Q: The target is the energy transducer TonB from Hymenobacter, possibly one domain of it, and the binder is a 71-residue minibinder.

Target sequence: MPTFVGGEQALHHYLATKLVYPVESFRRGQSGSVVVQFIVDEQGRILDPVVLKTSNADFAEEAIRLVRLMPWWTPGQQEGKAVRVRCTLPILFSFKRGN

Starting design: SPPSMRLWYRVKIEDGRRTVERIESLEQLERDLEEARRELEEDPGDEQLRALVEILEMLIELWKEEEAEAQ

Predicted complex (target, then binder):
């Protein structure tokens, strides 16, 4: 399977630092979700990002922005050959007021 | 068809803090769905909550498909 350079910990760090809770949804206290899909090709390039489903447009815009800023990945391999892989990234945005 | 993978993440705003965490279990998704359904019952006209419920239902089915493929 393809990997973000530096592995899953690096991917988590990328998301933790670059993923933004959209301002209008934050102001409204709105939770939501987006499912974005992209291809990691045989060279690790990120191709064809697309939103499969979203609860509103703000989350979709953020998901596309986030994916387009990714560095190239290490390509996936199958039987010793680089293969393109379709990656699905579901993101849940949860807003909870503290008690 | 090409092989596929899924990367499951949540962004939380809780007590004024923003955190990002991996979703690591079907039980986490099921709890999220239960909570979203309860909130929708309190505000049935909220179209964004309805969309969230529908997406969570789809995410649970995707998770189950991934588990079946990985056996």
């Amino acid at each position: 399977m393809p990997t973000f350079v530096g592995g899953e910990q690096a991917l988590h760090h990328y998301l933790a630092t670059k993923l933004v809770y959209p301002v209008e949804s934050f102001r409204r206290g709105q939770s939501g979700s987006v499912v974005v899909q992209f291809i990691v090709d045989e060279q690790g390039r990120i191709l064809d990002p697309v939103v499969l489903k979203t609860s509103n447009a703000d989350f979709a815009e953020e998901a596309i922005r986030l994916v387009r800023l990714m560095p190239w990945w290490t390509p996936g391999q199958q039987e010793g050959k680089a293969v393109r892989v379709r990656c699905t990234l579901p993101i849940l945005f949860s807003f909870k007021r503290g008690n | 068809s090409p092989p596929s993978m899924r990367l499951w993440y949540r962004v939380k705003i809780e007590d004024g803090r923003r955190t990002v965490e991996r979703i690591e279990s079907l039980e986490q998704l099921e709890r999220d769905l239960e909570e979203a359904r309860r909130e929708l019952e309190e505000d049935p006209g909220d179209e964004q909550l309805r969309a969230l419920v529908e997406i969570l239902e789809m995410l649970i089915e995707l998770w189950k498909e991934e588990e079946a493929e990985a056996q």

How does this design sit on the target?

A: Its first strand pairs with the target's backbone from R86 to K96. Its second strand lies beside the target helix bearing E8, H12 and A16, while its second helix covers the target's sheet around S33, V35 and K53. All structures and outcomes here are computed predictions, unconfirmed by experiment.

Q: The first round makes the binder replacements E14I and L52M. What happens?

A: E14 only grazes target K96, while L52, in the second helix, rests on target S31 and G32. The pair ranks worse than the parent, meaning the best design so far, and is dropped. I14 remains marginal, and M52 keeps S31 but loses G32. A poorer fit for methionine may be responsible, though neither replacement is tested alone.

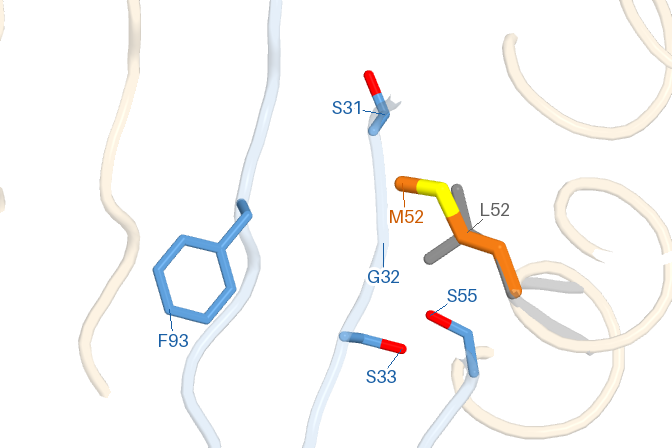
L52M, with the old side chain gray, the new one orange, and target residues including S31, G32 and S33 blue. Here and below, any dashes link polar atoms that lie close in one sampled model; the text goes by what most predictions agree on, which may be fewer bonds.

Q: What about D32L with E35R, in the first helix?

A: D32 brushes target L92, and E35 forms a salt bridge with target K96. This variant underperforms in silico. L32 hardly reaches target L92 and S94, and R35 finds no steady partner. Reversing a charge near lysine probably sacrifices an attraction for little new packing.

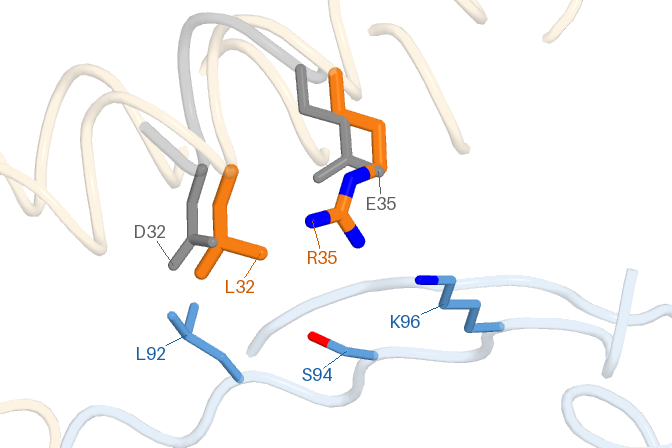
D32L and E35R with target L92, S94 and K96.

Q: How does V20Q fare?

A: Binder V20, in the second strand, packs against target L15 and A16, and its backbone hydrogen-bonds to target H12. Glutamine ranks worse. It touches A16 and bonds to its backbone, but the L15 and H12 contacts disappear. A compact nonpolar side chain seems to suit this helix surface better.

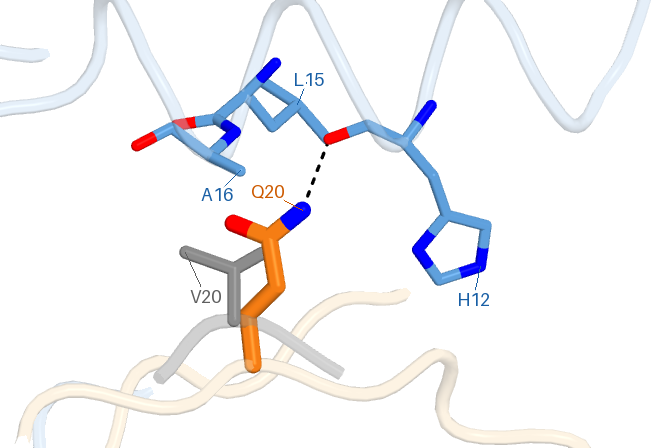
V20Q beside target H12, L15 and A16.

Q: And I55V, in the second helix?

A: I55 lies against target S33, K53, T54 and S55. The replacement outperforms the parent in silico and is carried forward. Valine touches the same residues, so the contacts do not explain the gain. Perhaps the smaller side chain lets the helix settle more comfortably.

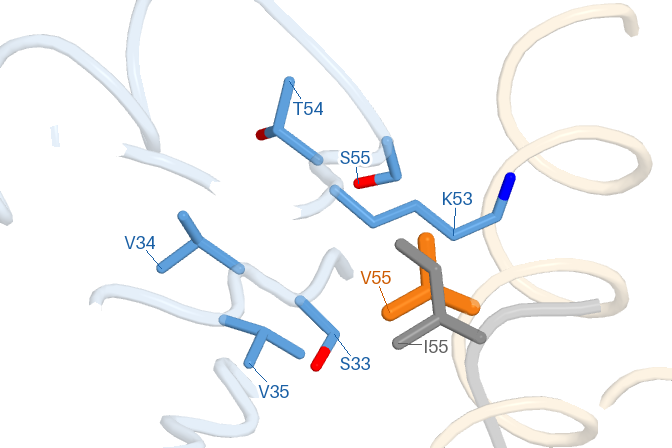
I55V among target S33, K53, T54 and S55.

Q: What does M5Y do?

A: M5, in the first strand, nestles against target M1, P2 and C87 and makes backbone hydrogen bonds with target R86 and T88. Tyrosine ranks far worse. It retains those contacts, but others shift: binder S4 loses target R86 and binder R10 loses target S94, while binder L7 and K12 gain packing. A rigid ring may fit here only by disturbing the strand.

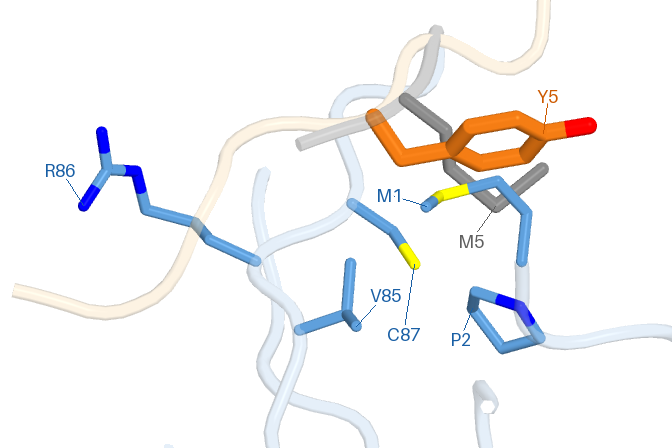
M5Y with target M1, P2, R86 and C87.

Q: The next round combines Y9W and R10K. How does it compare?

A: Y9 touches target L11 and L15 and pairs with the backbone of target P90 and L92. R10 contacts target L92 and hydrogen-bonds to target S94. The combination ranks better and becomes the parent. W9 preserves the pairing and also reaches target E8 and H12, whereas K10 keeps only L92, and binder L7 loses target L11. The larger ring plausibly covers the target helix more fully, but this round cannot divide the credit.

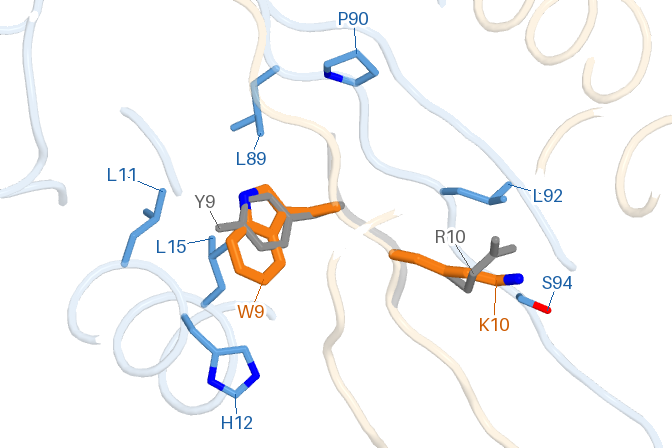
Y9W and R10K with target L11, H12, L15, L92 and S94.

Q: Back at position 5, what comes of M5R?

A: Methionine still occupies its patch by target M1, P2 and C87. Arginine underperforms by a wide margin in silico. It keeps the strand pairing and bonds to the backbone of target P2, but the packing vanishes, and binder M58 loses target V35. Taken with tyrosine, this suggests the site prefers a side chain both flexible and nonpolar.

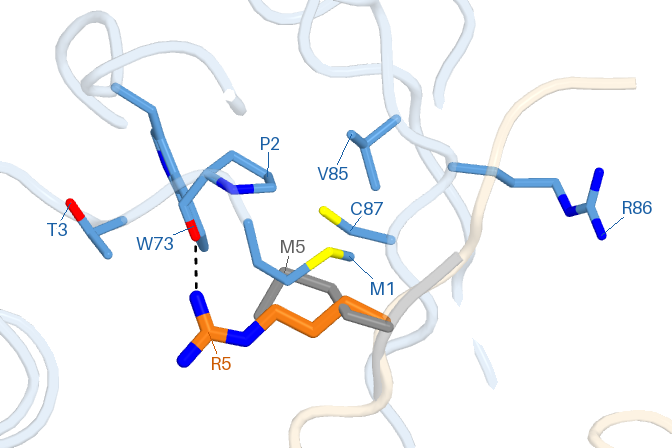
M5R near target M1, P2, V85 and C87.

Q: What about P3Q, in the loop before the first strand?

A: P3 makes a backbone hydrogen bond with target R86. The variant ranks far worse. Glutamine keeps that bond, adds one to target Q78 and touches target V85, while binder E14 and M58 lose target K96 and V35, respectively. The local contacts do not account for the drop; proline's rigidity may help position the strand.

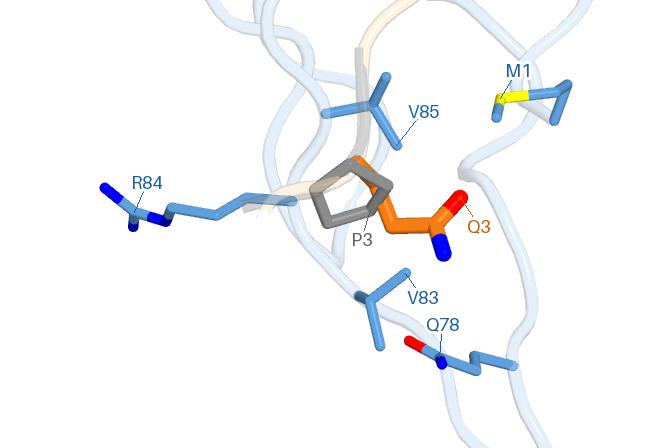
P3Q with target Q78, V83, R84 and V85.

Q: How do R22S and Q48Y do together?

A: R22, in the second strand, forms a salt bridge with target E8. Q48, in the second helix, hydrogen-bonds to target Q30 and N56. Together the replacements heavily underperform in silico. Serine scarcely reaches E8, tyrosine moves to target R28, G29 and R97, and binder V55 loses target T54 and S55. Either the missing salt bridge or a displaced helix could be the cause.

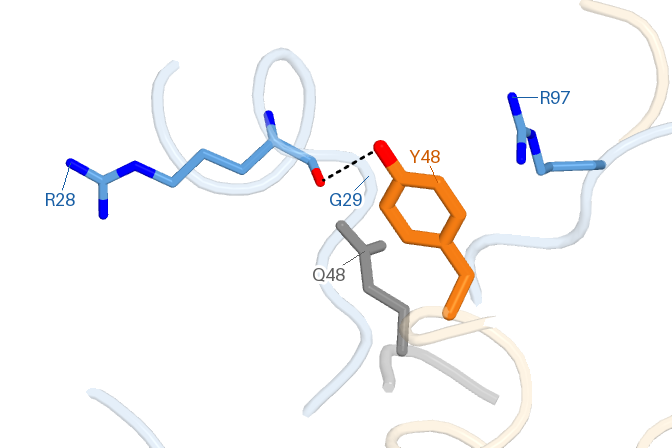
Q48Y with target R28, G29 and R97, the old binder overlaid on the new pose.

Q: And K10Y with V11L?

A: In the first strand, K10 touches target L92, and V11 sits against target L19 and F93. This pair ranks far worse. Those contacts and the backbone pairing survive, and binder L11 adds target Y21, so the contacts offer no clear explanation. Leucine may crowd the site or favor the strand less than valine, but tyrosine could also be responsible.

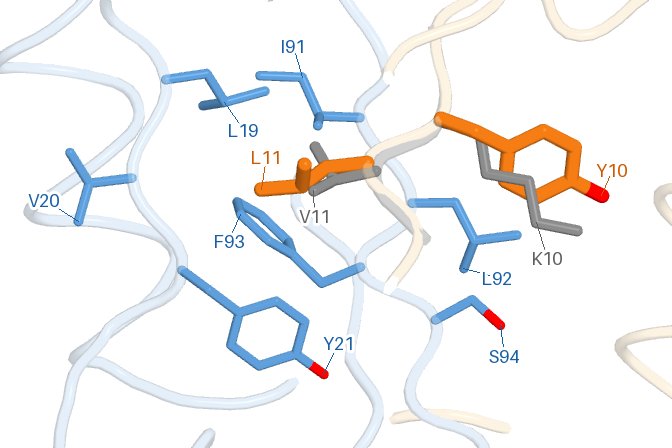
K10Y and V11L with target L19, Y21, L92 and F93.

Q: What happens with R6M?

A: R6, also in the first strand, makes only glancing contact with target T88. Methionine outperforms it in silico and joins the parent. M6 packs against target T88 and P90, and binder L7 gains target L89. An uncharged chain likely lies more readily on the threonine methyl group and proline ring.

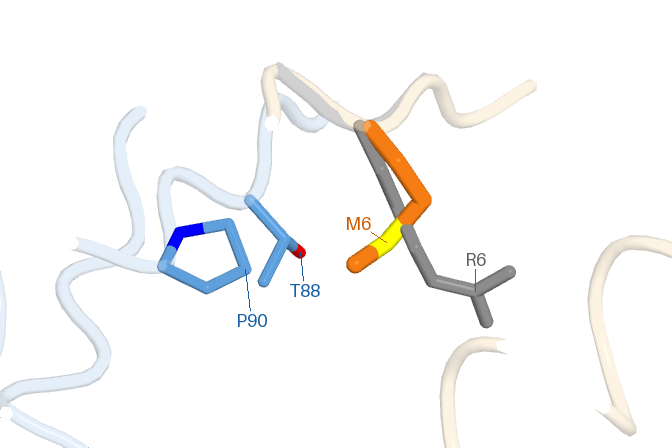
R6M beside target T88 and P90.

Q: What if that position then takes M6Q?

A: M6 starts out spanning target T88 and P90. With glutamine, the design ranks far worse. Q6 merely skims T88, and binder L7, W9 and D32 lose some packing, although new polar contacts appear elsewhere. Since glutamine is close to methionine in size, and arginine also packs poorly here, nonpolar character seems to be what counts.

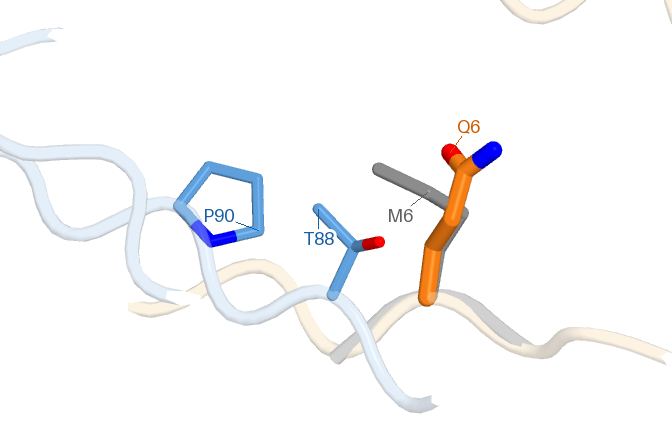
M6Q beside target T88 and P90.

Q: How does W9F compare?

A: W9 covers target E8, L11, H12 and L15. Phenylalanine underperforms in silico. It keeps the backbone pairing and trades target E8 for L89, while binder R18 and M58 lose some contacts. Tryptophan's reach along the helix appears useful, which fits the earlier gain when it replaces tyrosine.

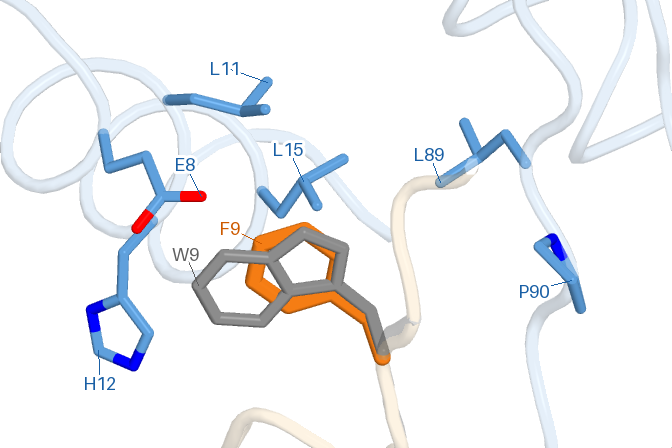
W9F with target E8, L11, H12, L15 and L89.

Q: What about K10I with E54Y?

A: K10 rests on target L92, and E54, in the second helix, is just within reach of target K53. The result ranks far worse than the parent. I10 still touches L92, Y54 has no stable target contact, and binder S4, D32 and Q48 lose interactions while binder P2 gains some. The scattered changes suggest a shifted fit that cannot be pinned on either replacement.

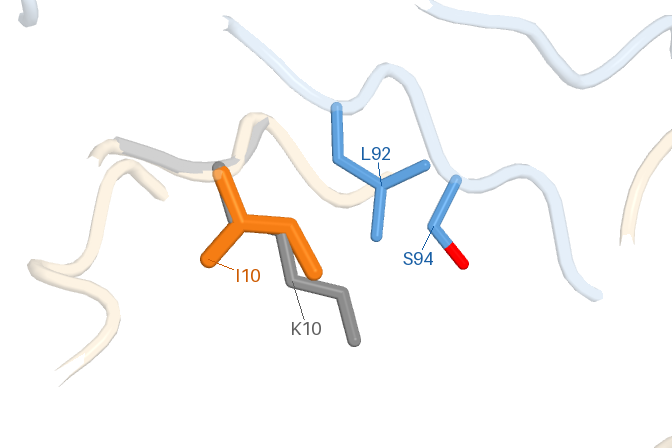
K10I with target L92 and S94.

Q: And L59I, in the second helix?

A: L59 touches target P90 in the parent. Isoleucine ranks about the same, so leucine stays. I59 keeps P90 and adds target V35, while target L92 exchanges binder D32 for I23 and L29. The site apparently tolerates either nonpolar shape.

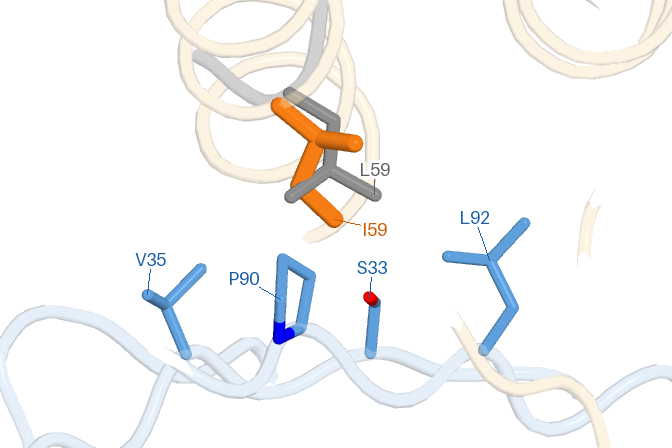
L59I with target S33, V35, P90 and L92.

Q: What do R18H and R22K do in the second strand?

A: R18 hydrogen-bonds to the backbone of target L15, A16 and L19, and R22 pairs with target E8. The variant underperforms sharply in silico. K22 preserves the salt bridge, but H18 bonds only to L19, and binder W9, D32 and Q48 lose contacts. Histidine probably lacks the reach and donors to engage several backbone carbonyls, though a cost from lysine is not excluded.

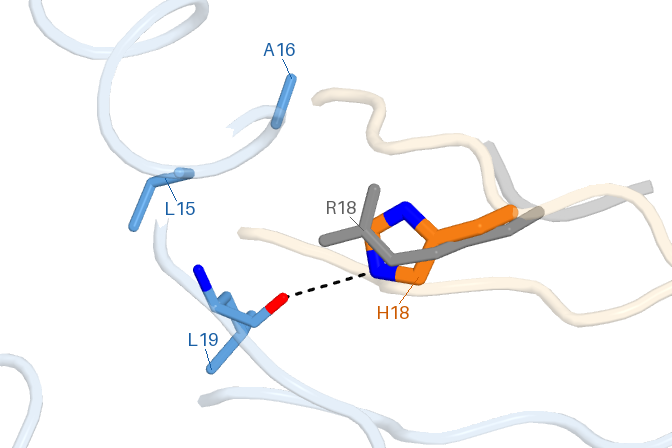
R18H with target L15, A16 and L19.

Q: Which design is best overall?

A: The one carrying R6M, Y9W, R10K and I55V. It ranks far better than the start, and its interface is predicted with confidence.

Final design: SPPSMMLWWKVKIEDGRRTVERIESLEQLERDLEEARRELEEDPGDEQLRALVEVLEMLIELWKEEEAEAQ

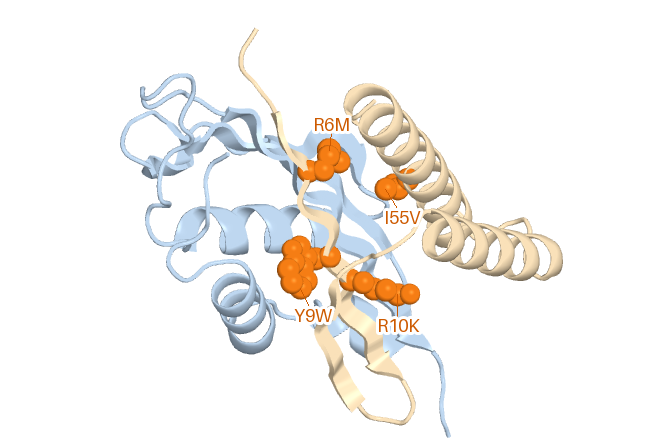
The whole final complex, with the target pale blue, the binder pale orange and the side chains that differ from the start as orange spheres.

Q: What does this target want from a binder?

A: The predictions favor a strand paired along target R86 to K96 and lined with nonpolar side chains: flexible methionines at binder positions 5 and 6, and tryptophan at 9 against the target helix. They also favor proline at 3 and compact valines at 20 and 55, while 59 accepts leucine or isoleucine.

The best design also retains binder K10, V11, Q48 and L52, the backbone bonds from R18, and salt bridges from R22 and E35 to target E8 and K96. Support for these comes only from paired replacements. Binder I13 packs against target Y21, F26 and F95 but is never varied.

The predictions disfavor polar side chains at 5, 6 and 20, and a bulky ring at 5. Above all, they argue against giving up fitted nonpolar packing for an extra hydrogen bond.